# An antibody Fv against a bacterial metallo-beta-lactamase domain protein

The target, a bacterial metallo-beta-lactamase domain-containing protein: MSFSLTEAPGHTAGCVLLGVDYGGHPTINRLVFAGDVVFAGSVGRTDLPGGSPAQMKTTLRDVVLELSDSSALLPGHGEQTTMAEQRANNPYLQPGFLRN

The starting antibody Fv: VH: QVQLVQSGAEVKKPGSSVKVSCKASGGSLSSMVIGWVRQAPGQGLEWVGSVIAYKGTTNYARKFQGRVTITADKSSNIAYMELTSLRFEDTAVYYCARESYFYYGSGGTPTPRFMYVWGQGTTVTVSS VL: QSALTQPPSASGSPGQSVTISCTGTYNNIGNGNPVSWYQQHAGKVPKLMIFEDNVRPSGVPDRFSGSKSGNTASLTVSGLQAEDEADYYCSSYDGSLDHLVFGGGTKLTVL

Structure prediction before any mutation:
Amino acid sequence: MSFSLTEAPGHTAGCVLLGVDYGGHPTINRLVFAGDVVFAGSVGRTDLPGGSPAQMKTTLRDVVLELSDSSALLPGHGEQTTMAEQRANNPYLQPGFLRN
Amino acid sequence: QVQLVQSGAEVKKPGSSVKVSCKASGGSLSSMVIGWVRQAPGQGLEWVGSVIAYKGTTNYARKFQGRVTITADKSSNIAYMELTSLRFEDTAVYYCARESYFYYGSGGTPTPRFMYVWGQGTTVTVSS
Amino acid sequence: QSALTQPPSASGSPGQSVTISCTGTYNNIGNGNPVSWYQQHAGKVPKLMIFEDNVRPSGVPDRFSGSKSGNTASLTVSGLQAEDEADYYCSSYDGSLDHLVFGGGTKLTVL
């Protein structure tokens, strides 16, 4: 069993992802509690006090996109999703938005 | 990839109702917000309403309030838009599309940003 | 009346640049709400060209660009090509209506 806590600033400077190994599903092997970092089809808002669009893009590129496709994402709002679905379909995870 | 496929063209009489379906594939409807937009012949795009599928929460443009019902059937992966008391001016192509939303902490109301992944459209003709 | 005002038409010759404006109010664009742009060829479905004011989705050519200042957004098509002939719509969230609104559309003609 593996547990991780990863800094994921962007929505706030203090946002984190909490990951834990999961054995209760045939295709999902990790649960990631995503808070207000990434949602189904969206990402956390960065234009409120304490947010940073630049930090969010770095987080999405360097942290979120490094999650395996076998990860379930449990966001702070909305329905759970998978990293496979979000990598394929989330507009904020595409090159056009991330700009390197 | 998510795709949205809509039901076929409908010809309806004034005063009747139409129910247009929008089937999602390549993703779970429960993770989507489905918006509906119509376009009368030769006219622009007009927002009709939306449903936040996992909650069933709807929002309708004022001019359709009372005549439109938008639903999501998560088990079949199909969203529906039903428009009642049809008038000649309801003749249009009706599109479904996935809406992206802002989310604001716990308990906040999400707000829409843009529409991506469009269905192919359903022509509804109201004719006597 | 559209909540967002666009010119009804615009035109340019191949290779030129054309800019389409979208003027809103303090309830939508003027409140800082993001603008998206949609291209629609005759008889076809709308296609998202720009979101978040200036971001191109995958597959949209880099000759399409977006900008926003105050309550006016702009779509610029540079290096104009025949296939750019289409209707273009802007959209933004309107806080007083509590939903997305669209501009009236601009018919872009390539001469």

The site consisted mostly of target loops, spanning F39 to R45, H77 to Q80 and P91 to Y92, with helical residues such as E85, N89 and F97 alongside. The antibody met it chiefly through CDR-H3 and the region around CDR-L2. Numbering is sequential along each chain, not by an antibody scheme.

All structures and effects on binding here are a model's informed guesses, not measurements. Each mutant was made from, and compared with, the best design so far, called the template.

## CDR-H3 and the neighbouring light chain

The predicted verdict on heavy-chain S106R + light-chain R56Y was reduced binding. The original residues only grazed the target, at H77 and G96 respectively. The mutant could not be placed reliably, and neither replacement could be singled out.

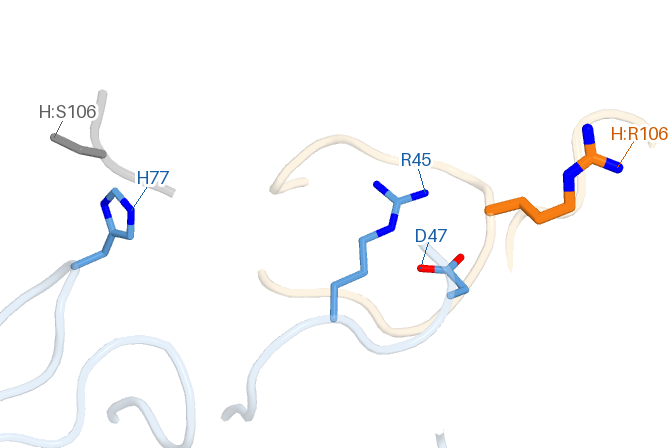
Heavy-chain S106R laid onto the template's pose near target R45, D47 and H77, with the old side chain gray, the new one orange and target residues blue. Dashes in these pictures mark polar contacts in a single prediction; the discussion ignores those that don't recur across predictions.

Heavy-chain R113S was expected to bind less tightly than the template. This CDR-H3 arginine made only slight contact with target Y92, yet serine left the pose uncertain. The long side chain may have supported the loop or helped cover the tyrosine.

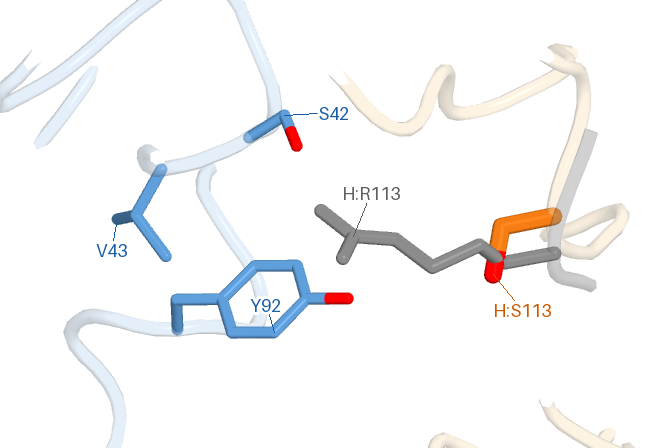
Heavy-chain R113S with target S42, V43 and Y92.

With heavy-chain F114L, the modelled interaction suffered. The phenylalanine had rested against target P91 and Y92, and leucine gave no dependable pose. Proline and tyrosine rings pair well with aromatic faces, so being hydrophobic was probably not enough.

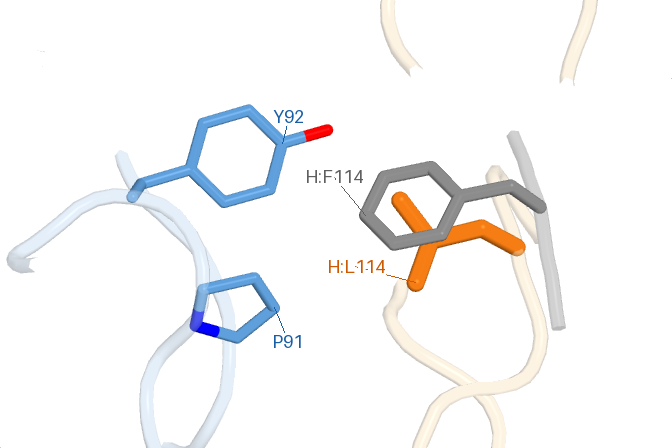
Heavy-chain F114L with target P91 and Y92.

From what the model said, heavy-chain Y116F likely enhanced binding. Both rings lay against target P91, and heavy-chain R113 now also leaned on target Y92. The lost hydroxyl had made no hydrogen bond to the target, so a plain ring may have suited this nonpolar contact better. This mutant became the template.

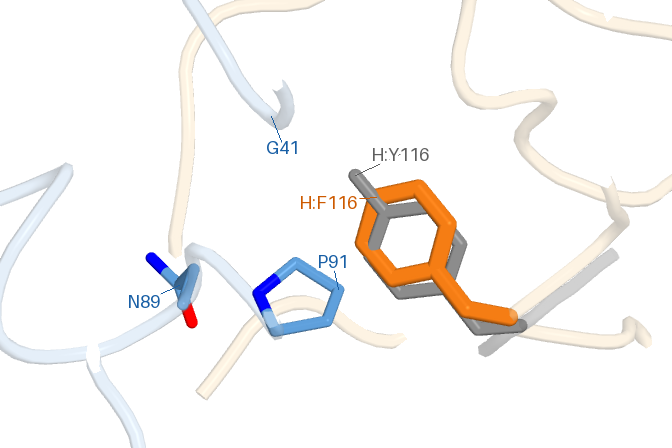
Heavy-chain Y116F with target G41, N89 and P91.

The binder bearing heavy-chain R98K+Y103N was predicted to stick far worse than the template. R98 had brushed target A40, G41 and N89, while Y103 lay against target F39 and H77. No reliable pose emerged. Losing the aromatic contact was a plausible cause, though lysine could also have contributed.

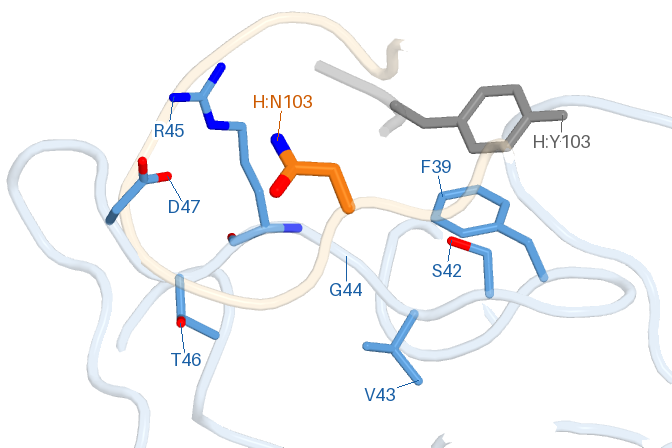
Heavy-chain Y103N laid onto the template's pose, with target F39 and S42 through D47.

Our calculations indicated that heavy-chain Y104F was roughly neutral toward complex formation. Phenylalanine gave up a hydrogen bond to target R45 but still lay against it, and light-chain V55 gained contact with target G96. The hydroxyl appeared dispensable, and the template was retained.

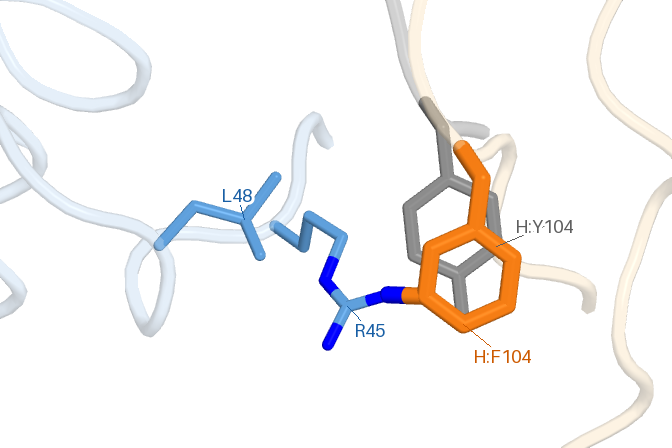
Heavy-chain Y104F with target R45 and L48.

## The edges of the site

The computed verdict on heavy-chain S30K was essentially unchanged binding. In CDR-H1, lysine settled against target E79, which serine had hardly reached, and heavy-chain F102 gained contact with target V43 and Y92. However, heavy-chain R113 lost its packing and hydrogen bond with Y92 and approached the like-charged target R45. Gains and losses may have cancelled, and the lysine was not kept.

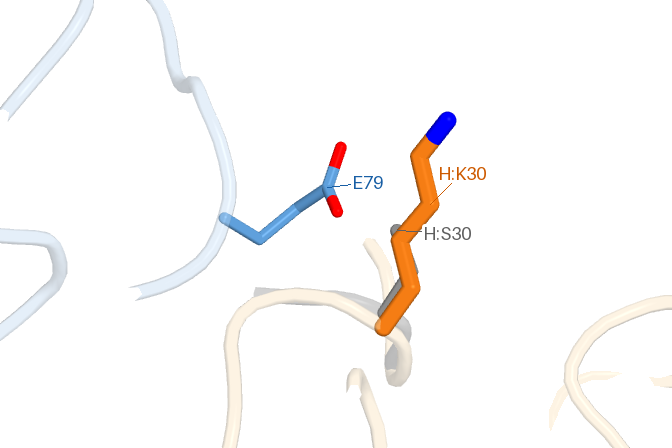
Heavy-chain S30K with target E79.

Light-chain R56K was expected to bind about as well as the template. Either positive side chain only skimmed target G96, so little changed at this CDR-L2 position, and arginine stayed.

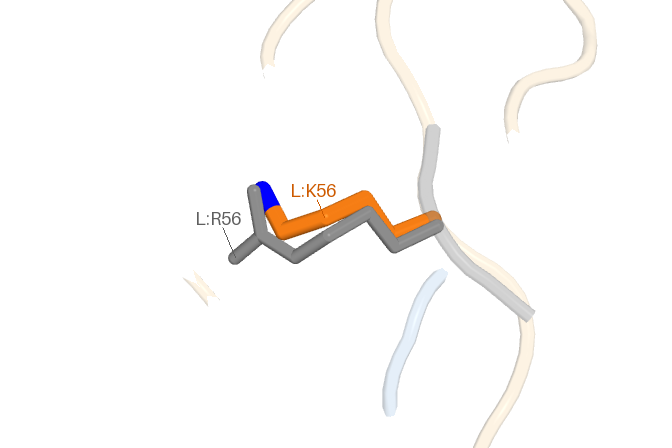
Light-chain R56K, with no target residue close enough to draw.

## Around target G41 to R45

The predicted interaction benefited greatly from heavy-chain Y101P. Proline preserved the backbone hydrogen bond to target S42 and added packing against that residue, while heavy-chain Y104 gained a backbone hydrogen bond to target R45. Because proline restricts the backbone, it may have held CDR-H3 in a shape that matched this target loop. The mutant became the new template.

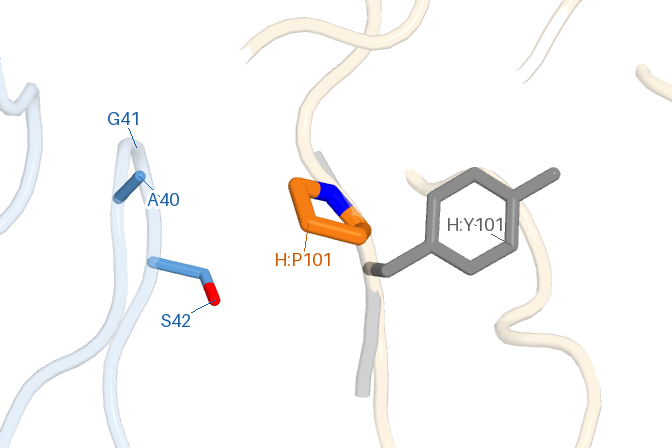
Heavy-chain Y101P with target A40, G41 and S42.

According to the model, light-chain H99S likely diminished binding sharply. Neither residue at this CDR-L3 position made lasting contact with the target. Heavy-chain Y104 traded its backbone hydrogen bond to target R45 for packing, but the contacts did not explain so large a drop.

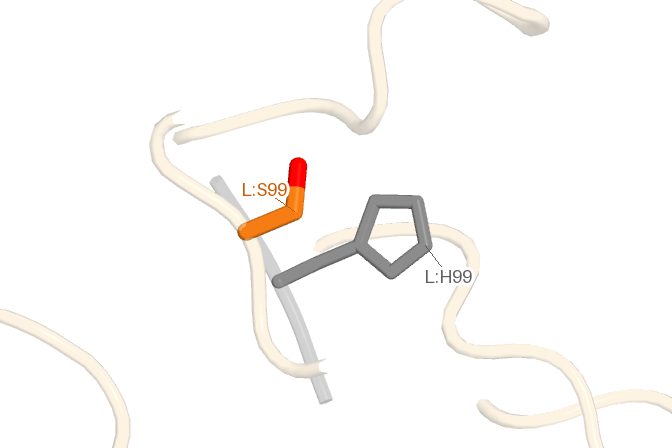
Light-chain H99S, with no target residue close enough to draw.

The binder bearing heavy-chain F102T + light-chain P57A was predicted to stick about as well as the template. Threonine lost most of phenylalanine's contact with target R45, and light-chain position 57 had no consistent target contact either way. Heavy-chain Y104 again exchanged its backbone bond for packing on R45, perhaps standing in for the missing ring. Neither replacement was kept.

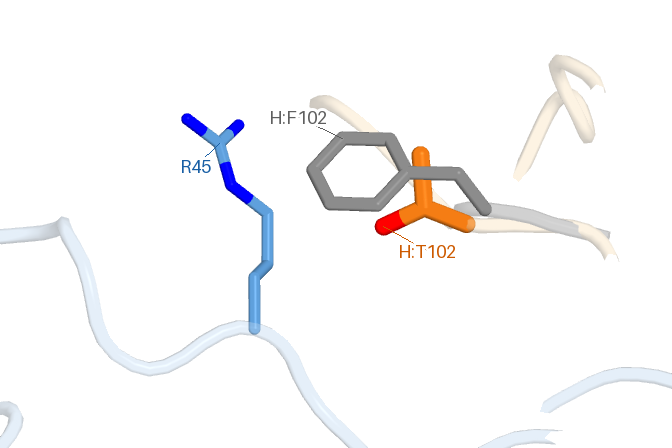
Heavy-chain F102T with target R45.

Our calculations indicated that heavy-chain S100W strongly disfavored complex formation. Serine had hydrogen-bonded to the backbone of target G41, and the mutant had no trustworthy pose. Tryptophan probably could neither fit this close approach nor reproduce the bond.

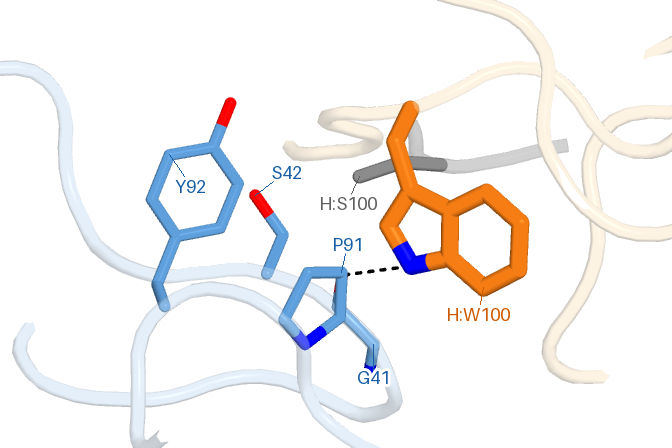
Heavy-chain S100W with target G41, S42, P91 and Y92.

## CDR-H1 and the CDR-H3 contacts

For heavy-chain S28G, the predicted verdict was little change in binding. Glycine lost the backbone hydrogen bond that serine had made to target E85. Meanwhile, a backbone bond from heavy-chain G105 to target H77, also seen in the starting design, returned and may have compensated. The template stayed.

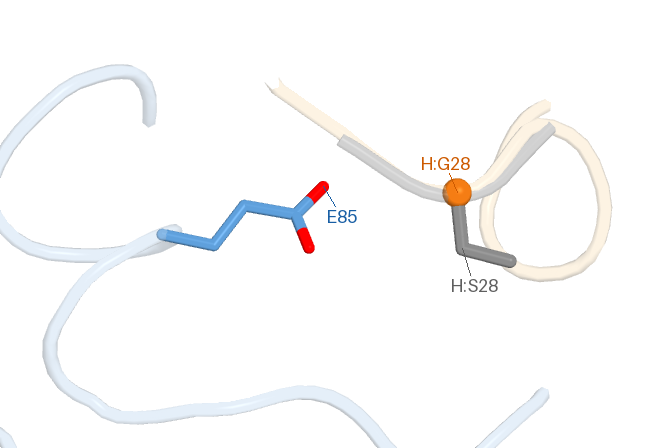
Heavy-chain S28G with target E85.

Heavy-chain S100Y+Y103D was expected to bind far less tightly than the template. It replaced both the serine bonded to target G41 and the ring against target F39 and H77, leaving the pose unresolved. Either bulk at the first position or a charge at the second could have been responsible.

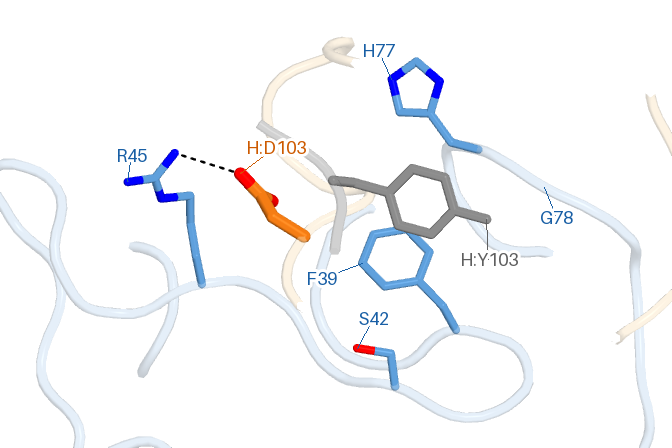
Heavy-chain Y103D with target F39, S42, R45, H77 and G78.

The modelled interaction benefited from heavy-chain S28T + light-chain R56Q. Threonine kept the backbone hydrogen bond to target E85 and added another through its side chain. Glutamine lightly touched target R99 as well as G96, and the bond from heavy-chain G105 to target H77 reappeared. The added bond to E85 may have helped, as may removing a positive charge near R99, but neither replacement was tested alone. Both entered the template.

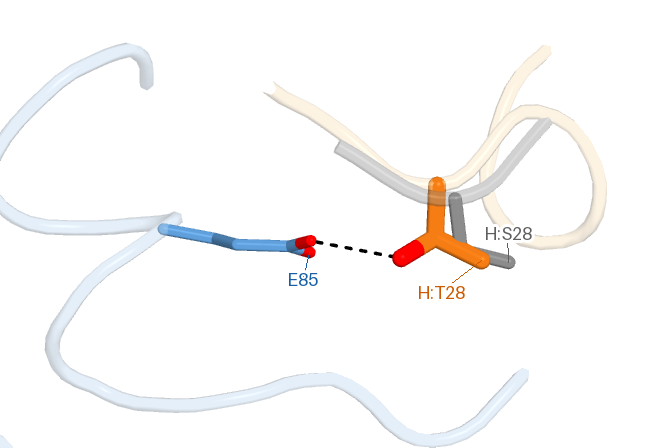
Heavy-chain S28T with target E85.

From what the model said, heavy-chain G107S+F114V likely weakened binding a great deal. Serine lost glycine's faint contact with target H77, while valine lost target P91 and scarcely reached Y92. Hydrogen bonds to target R45, H77 and Q94 disappeared, despite new packing on R45, Y92 and F97. The result echoed F114L, although giving up a flexible glycine may have mattered too.

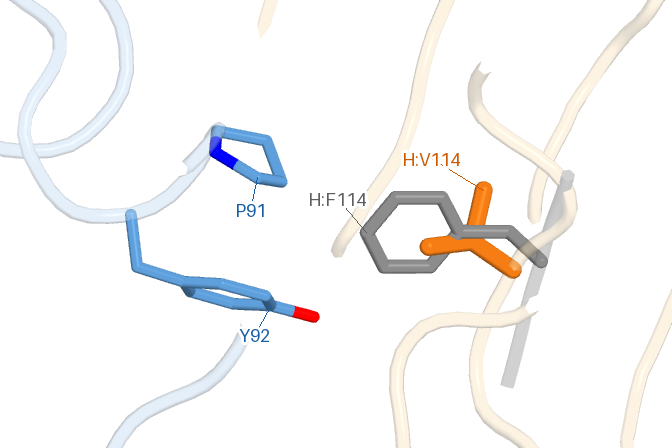
Heavy-chain F114V with target P91 and Y92.

The binder bearing heavy-chain R98N was predicted to stick far worse than the template, and its pose was uncertain. Arginine's light contacts with target A40, G41 and N89 hardly accounted for this. Sitting at the base of CDR-H3, it may have braced the loop, which would also fit the earlier mutant containing R98K.

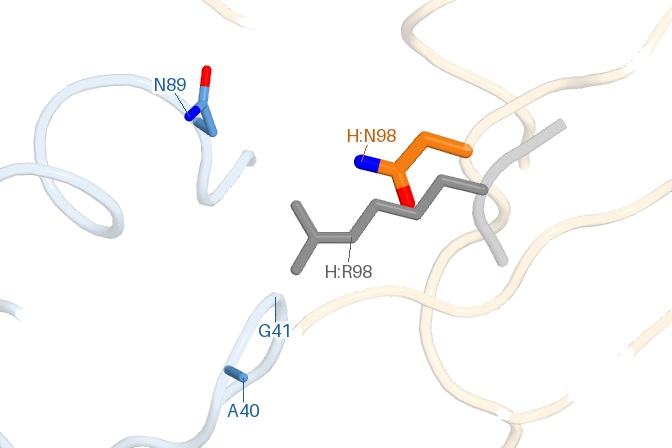
Heavy-chain R98N with target A40, G41 and N89.

Our calculations indicated that heavy-chain S100G heavily disfavored complex formation. Glycine removed the hydroxyl that bonded to the backbone of target G41, and no convincing pose remained. Taken with the tryptophan result, this suggested that the position needed a small hydrogen-bonding side chain, not merely a small residue.

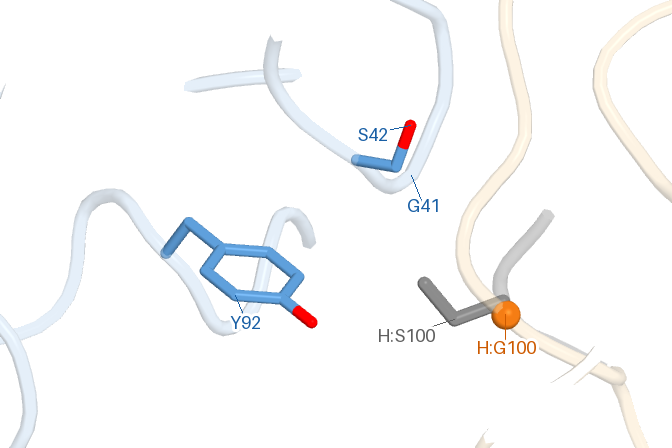
Heavy-chain S100G laid onto the template's pose, with target G41, S42 and Y92.

## The whole interface

The best design carried heavy-chain S28T+Y101P+Y116F and light-chain R56Q. It was predicted to bind far better than the starting antibody, with moderate confidence in the modelled interface.

Its sequence: VH: QVQLVQSGAEVKKPGSSVKVSCKASGGTLSSMVIGWVRQAPGQGLEWVGSVIAYKGTTNYARKFQGRVTITADKSSNIAYMELTSLRFEDTAVYYCARESPFYYGSGGTPTPRFMFVWGQGTTVTVSS VL: QSALTQPPSASGSPGQSVTISCTGTYNNIGNGNPVSWYQQHAGKVPKLMIFEDNVQPSGVPDRFSGSKSGNTASLTVSGLQAEDEADYYCSSYDGSLDHLVFGGGTKLTVL

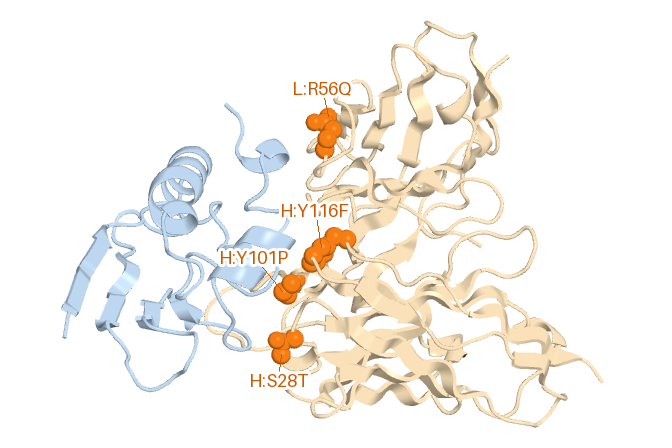
The final complex, with the target pale blue, the binder pale orange and the side chains that differ from the start as orange spheres.

Against the target's G41 to R45 loop, the predictions favored a close, hydrogen-bonded CDR-H3: serine at heavy-chain 100, proline at 101 and a backbone bond from 104. They favored phenylalanines at heavy-chain 114 and 116 over the target's P91 and Y92 patch, which light-chain F51 and E52 also contacted. Tyrosine at heavy-chain 103 covered target F39 and H77, though it was only ever replaced alongside another residue. At the rim, heavy-chain T28, bonded to target E85, was favored together with light-chain Q56.

The model was more tolerant at heavy-chain 30 and 102, and of losing the hydroxyl at 104. It argued against bulk or glycine at heavy-chain 100, aliphatic side chains at 114, and small polar replacements for heavy-chain R98, heavy-chain R113 or light-chain H99, even where those residues made little direct contact.